Design review of a minibinder against an actinomycete response regulator

The surface this binder covers is mostly one face of a helix in a response regulator transcription factor from Actinomycetes, together with the loop leading into it and a small patch around the start of another helix. It mixes charged and polar side chains with small nonpolar ones. The 87-residue binder meets it with its first and third helices. Every structure and binding outcome here is a computational prediction, and none comes from an assay.

Target sequence: MVLWYGLAEKVEAAGQAPSQARSPGPLTRREQQIAELVAQGFTNKKIAATLAISQRTVDAHVEHIMVKLGFTSRAQIAAWITENLTKPRT

Starting binder, the initial lead: DSLLRRYKSDRELRDAMFELAEEFMDVVEEFERRPSGRKLEKLKRLRDEIEEIADLVKDKRLRRLLKRVIEFFDEVIEEFEEELRSQ

Co-folded model of the target and the binder:
Amino acid sequence: MVLWYGLAEKVEAAGQAPSQARSPGPLTRREQQIAELVAQGFTNKKIAATLAISQRTVDAHVEHIMVKLGFTSRAQIAAWITENLTKPRT
Amino acid sequence: DSLLRRYKSDRELRDAMFELAEEFMDVVEEFERRPSGRKLEKLKRLRDEIEEIADLVKDKRLRRLLKRVIEFFDEVIEEFEEELRSQ
Repeated sequence: MVLWYGLAEKVEAAGQAPSQARSPGPLTRREQQIAELVAQGFTNKKIAATLAISQRTVDAHVEHIMVKLGFTSRAQIAAWITENLTKPRT
Repeated sequence: DSLLRRYKSDRELRDAMFELAEEFMDVVEEFERRPSGRKLEKLKRLRDEIEEIADLVKDKRLRRLLKRVIEFFDEVIEEFEEELRSQ
């Protein structure tokens, strides 16, 4: 889609930051699964019930994911997932 | 300290920490499926390695964030210790 290509370029040009934190690494399959549930608005308690793991384990996942992506809030995880769900499949 | 450890950037230290944290979380989920003392000891070793990396980070804000991750990992370890004691 031509529109997808042009939109992504405009956003990057407008928001250029000097720090290296702007390019977080890829999530593992499990981390992606958790991040997607966060993006859907699930609480950590609901994520834990959904995945059959303890809430403390989900708390640790979410904190680790935030630091890995260079984020300080859950809302930034949700935004990142939404942006990446609209990107190419590779 | 080796010379290579002294010259590692905060970015390189962060990336190394994430590789260890990924392994930590894998073992956490393995423990939840089948608890064992061996898995708990591995979690403690990984946690200690992660803390060594965090202590080398020079940026105070990043170091604080990594230390927060370790606090969450310690809470998981404590929960698992209690679980093994109750068996």

Step 1 is F18I in the binder's first helix, where Phe18 rests against the target's His64, Val67 and Lys68. Compared with the current lead, the variant shows a large predicted loss of affinity. No reliable pose emerges, so its contacts are unknown. A shorter, branched side chain probably cannot cover this patch as the flat ring does.

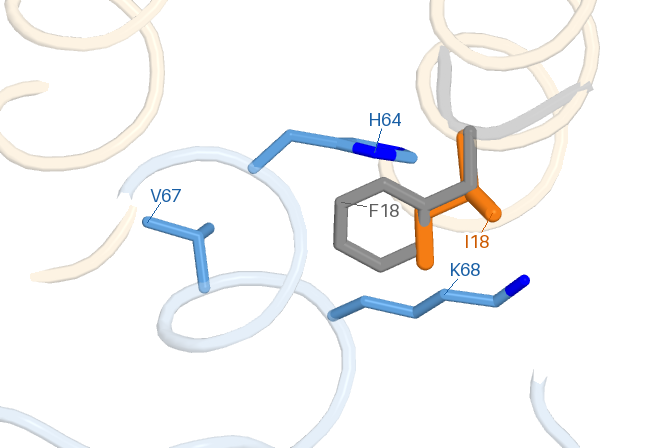
F18I laid onto the earlier pose, with the old side chain gray, the new one orange, and the target's His64, Val67 and Lys68 blue. Dashes in these pictures mark polar contacts in a single prediction; some don't hold up in repeat predictions, and the text doesn't count them.

Step 2 is E29D. The binder's Glu29 forms a salt bridge with the target's Arg30, hydrogen-bonds to His61 and touches Ile53. With aspartate here, predicted affinity falls sharply, and the binder cannot be placed with confidence. The charge is unchanged, which suggests that the missing methylene matters for reaching these partners.

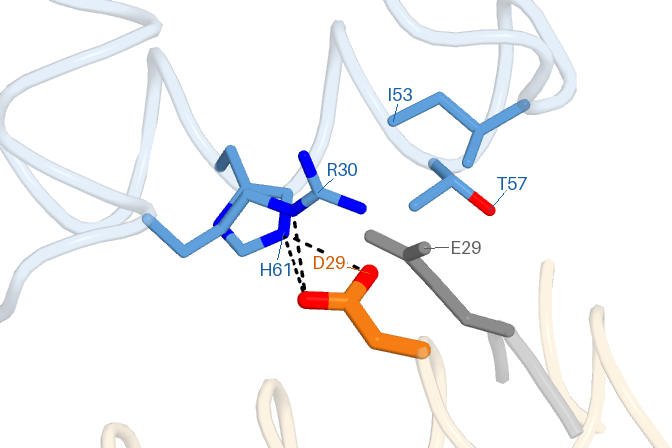
E29D with the target's Arg30, Ile53, Thr57 and His61.

Step 3, R14G, replaces a first-helix arginine that hydrogen-bonds to the backbone of the target's Lys68. The variant's predicted affinity sinks far below the lead's, with no dependable pose. Glycine removes the bonding side chain and also tends to loosen helices, and either effect could be responsible.

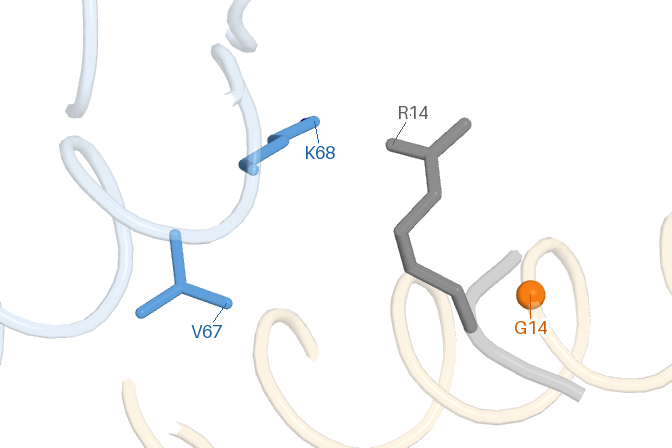
R14G laid onto the earlier pose, beside the target's Val67 and Lys68.

Step 4 is V28Y, where the binder's valine sits against the target's Thr57. Following this substitution, the complex shows severely impaired binding in the model, and the binder's position is unresolved. Tyrosine may simply be too large for the space that valine fills.

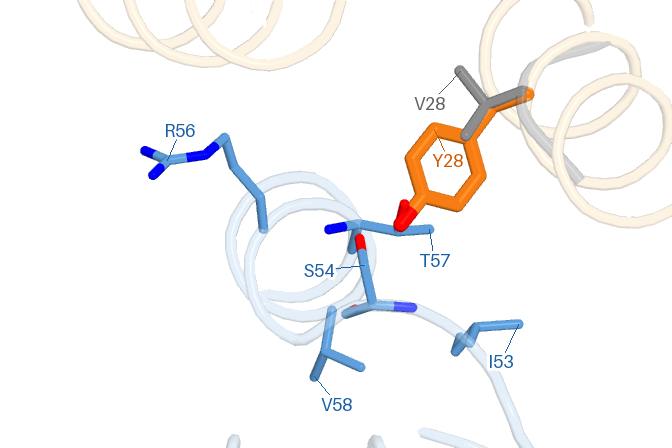
V28Y laid onto the earlier pose, with the target's Ile53, Ser54, Arg56, Thr57 and Val58.

Step 5, M17F, changes a first-helix methionine that has no consistent contact with the target. The modelled association improves, and this variant becomes the current lead. Phe17 makes no lasting contact either, so the interface does not explain the gain. The ring might steady the binder's own packing next to Phe18.

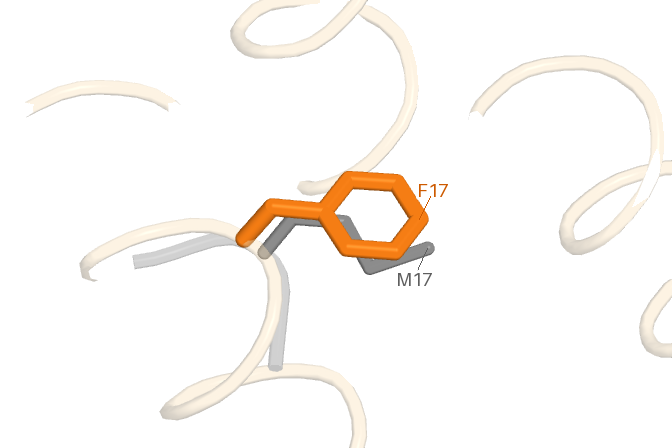
M17F, with no target residue near enough to draw.

Step 6 is V76A in the third helix, where the binder's Val76 lies against the target's Arg56. Affinity is estimated to be lower than the lead's. Ala76 only grazes Arg56, and the pose moves. Arginine has a nonpolar stem, and valine probably covers it better than a lone methyl group can.

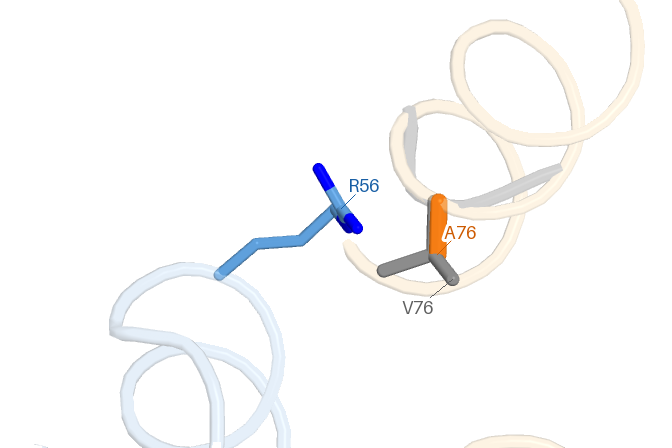
V76A beside the target's Arg56, with the old binder laid onto the new pose.

Step 7, F73V, replaces a third-helix ring that contacts the target's Ala60. Relative to the lead, the binder shows a steep drop in computed affinity and has no trustworthy pose. A small target residue leaves the binder to fill the gap, and valine likely falls short. The binder's own packing may suffer too.

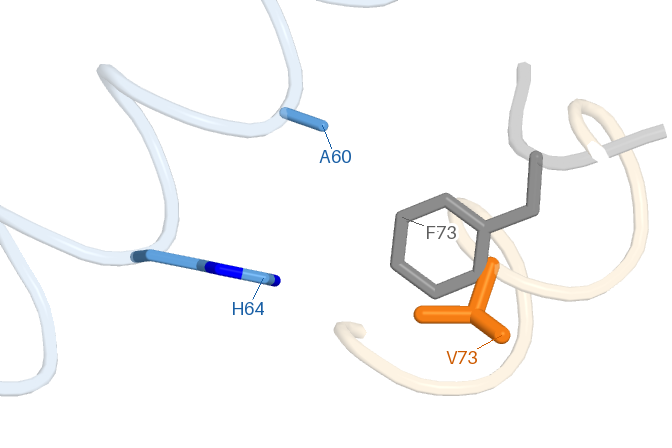
F73V with the target's Ala60 and His64.

Step 8 is E32R. The binder's Glu32, in the first helix, touches the target's Ile53 and hydrogen-bonds to Thr57 and to both the backbone and side chain of Ser54. When arginine goes in, predicted affinity falls a long way, and no convincing pose is found. Glutamate can accept hydrogen bonds from hydroxyls and backbone amides at the start of a helix, a role for which a long, positive donor seems poorly suited.

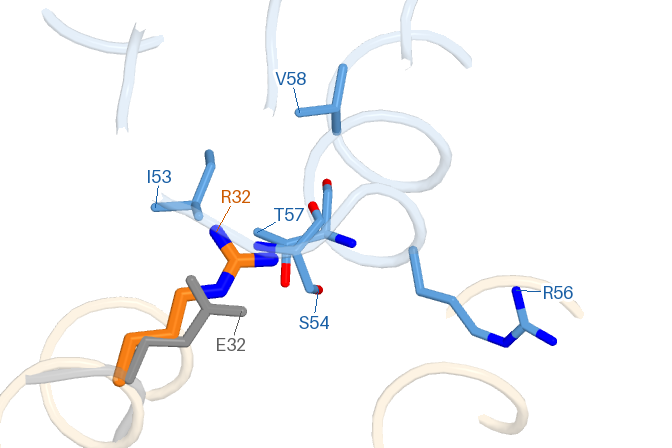
E32R laid onto the earlier pose, with the target's Ile53, Ser54, Arg56, Thr57 and Val58.

Step 9 is M25L, at a first-helix methionine lying against the target's Ala60 and His61. Predicted affinity rises above the lead's, so the new lead carries M17F and M25L. The pose adjusts, and Leu25 keeps His61 while trading Ala60 for His64. Leucine is less flexible and favors helices, and it may fit more snugly against the histidine rings.

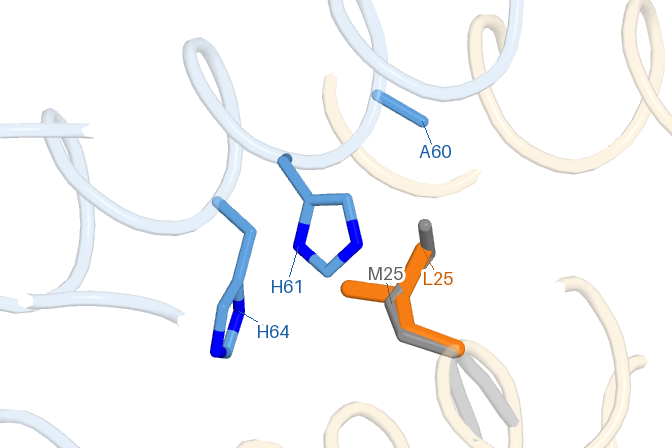
M25L with the target's Ala60, His61 and His64, the old binder laid onto the new pose.

Step 10, L62E, changes a third-helix leucine with no regular target contact. The complex shows essentially unchanged predicted binding, and the lead stays. Although the pose shifts, Glu62 also finds no steady partner, which probably explains why the added charge matters little.

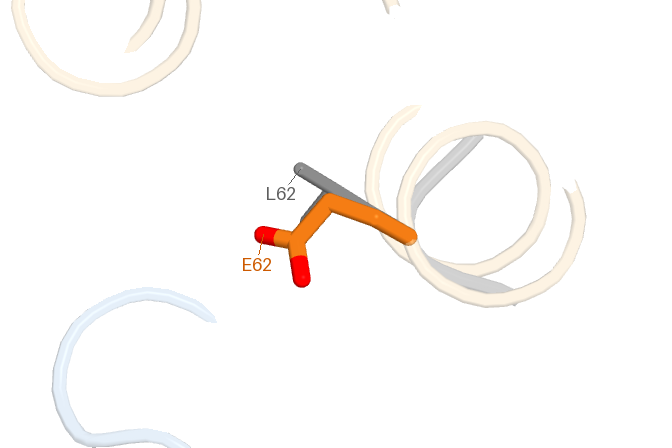
L62E, with no target residue within drawing range.

Step 11 makes E29D on the lead with Phe17 and Leu25, where Glu29 still engages the target's Arg30, Ile53 and His61. The modelled association deteriorates badly. This time there is a pose to inspect, and it is displaced: Asp29 keeps the Arg30 salt bridge but loses Ile53 and the hydrogen bond to His61. Charge pairing alone appears insufficient.

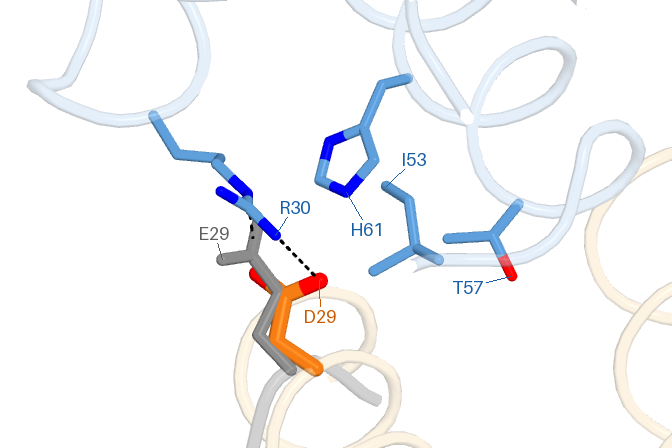
E29D near the target's Arg30, Ile53, Thr57 and His61.

Step 12 is F80A, late in the third helix, where the binder's Phe80 just brushes the target's Thr57. Affinity is estimated to be higher than the lead's, and F80A is carried forward with M17F and M25L. Ala80 has no persistent target contact, and the binder repositions. Removing a bulky ring from the rim may let it settle better, though no contact at this position accounts for the gain.

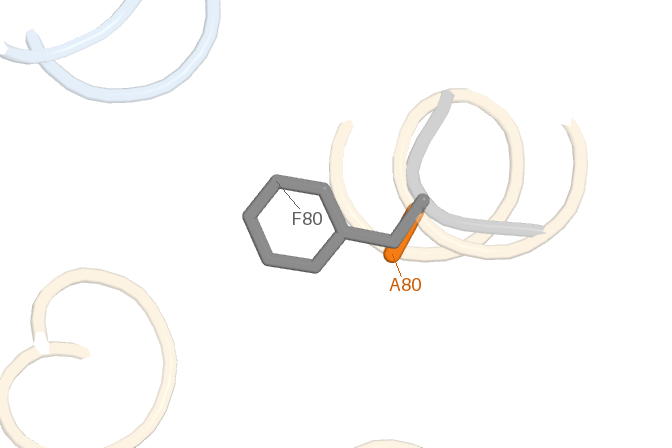
F80A, with the old binder laid onto the new pose and no target residue close enough to show.

Step 13, D15N, neutralizes a first-helix aspartate that has no stable contact with the target. Compared with the lead, the binder shows little change in predicted affinity, and the substitution is not kept. The pose moves, but Asn15 gains no partner, so this charge seems to contribute little.

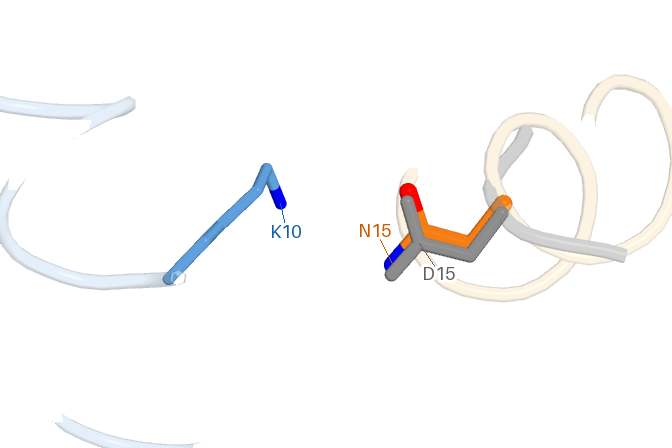
D15N with the target's Lys10.

Step 14 is E32D, at the binder glutamate that touches the target's Ile53 and Ser54 and hydrogen-bonds to Ser54 and Thr57. With the shorter acid, computed affinity falls. In a shifted pose, Asp32 keeps Ile53 and the bonds to Thr57 and the Ser54 backbone, but loses its packing and hydrogen bond with the Ser54 side chain. The loss is milder than with arginine, suggesting that the carboxylate does much of the work and glutamate's length completes the fit.

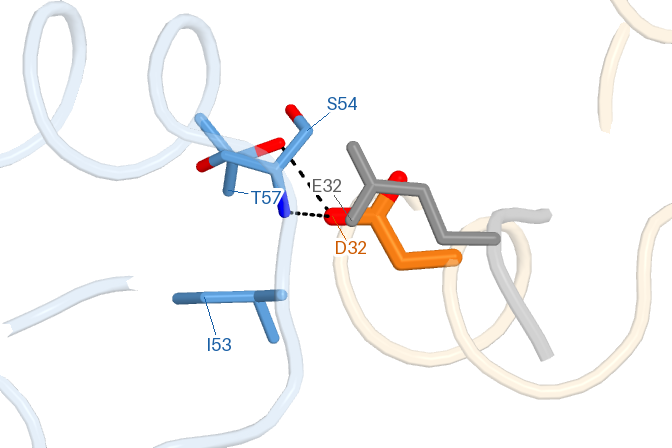
E32D with the target's Ile53, Ser54 and Thr57.

Step 15 makes E29D on the lead that now includes Ala80, with Glu29 still contacting the target's Arg30, Ile53 and His61. Predicted affinity sinks far below the lead's. Again the pose shifts and only the Arg30 salt bridge survives. Aspartate has fared poorly in three backgrounds, strengthening the inference that this position needs glutamate's reach.

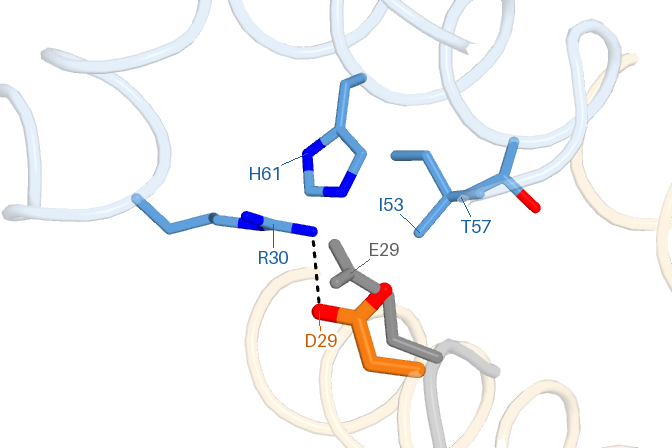
E29D alongside the target's Arg30, Ile53, Thr57 and His61.

Step 16, F72R, replaces a third-helix ring lying across the target's Asp59, Ala60 and Glu63. The complex shows about the same predicted binding, and the lead is retained. Arg72 covers the same residues but forms no salt bridge with either acid. Its long stem and flat tip probably stand in for the ring without adding anything more.

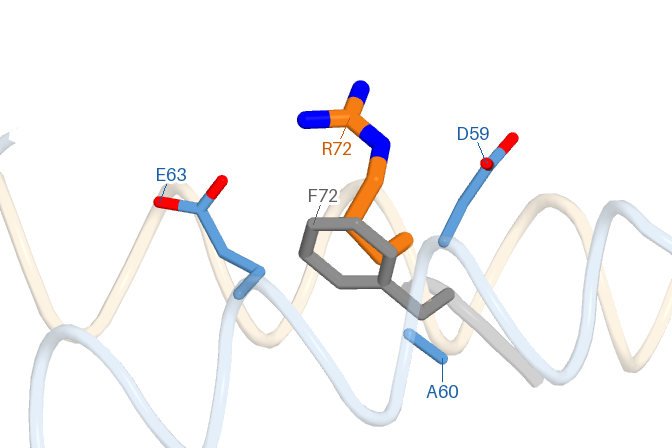
F72R with the target's Asp59, Ala60 and Glu63.

The best design overall is the lead from step 12, carrying M17F, M25L and F80A. It is predicted to bind far better than the starting binder, and its interface is modelled with confidence.

Final sequence: DSLLRRYKSDRELRDAFFELAEEFLDVVEEFERRPSGRKLEKLKRLRDEIEEIADLVKDKRLRRLLKRVIEFFDEVIEEAEEELRSQ

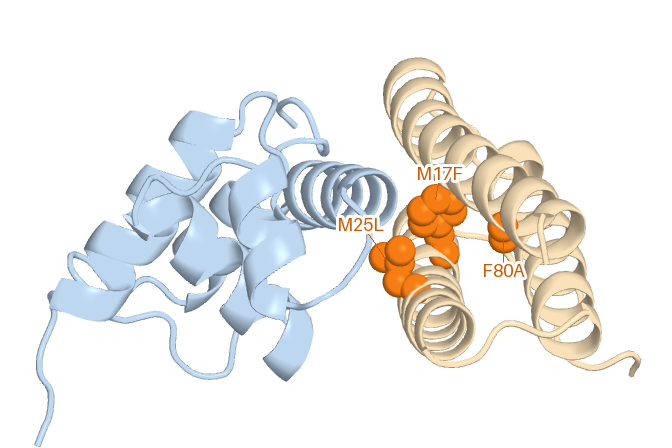
The final complex, with the target pale blue, the binder pale orange and the side chains that differ from the start as orange spheres.

Against this target, the predictions favor a nonpolar center with precisely placed acids at one end. In the binder, that center has an aromatic ring at 18 for the target's His64, Val67 and Lys68, leucine at 25 for His61 and His64, and a large ring at 73 over Ala60. Valine suits 28, against Thr57, and 76, against Arg56. The acids are full-length glutamates, at 29 for Arg30 and His61 and at 32 for Ser54 and Thr57.

The final model also pairs the binder's Glu22 with the target's Lys68, Arg68 with Glu63, and Glu75 with Arg56. The binder's Leu65 and Val69 cover Val67, and its Glu79 bonds to Ser54. None of these was varied, so their importance is untested. Outside the direct contacts, the predictions prefer phenylalanine at binder position 17 and alanine at 80, while 15, 62 and the contacting position 72 each tolerate the one change tried.

The predictions argue against shortening either key glutamate, reversing the charge at 32, adding a large ring at 28, or shrinking 18, 73 or 76. They also disfavor glycine at 14, even though Arg14 is not among the final model's steady contacts.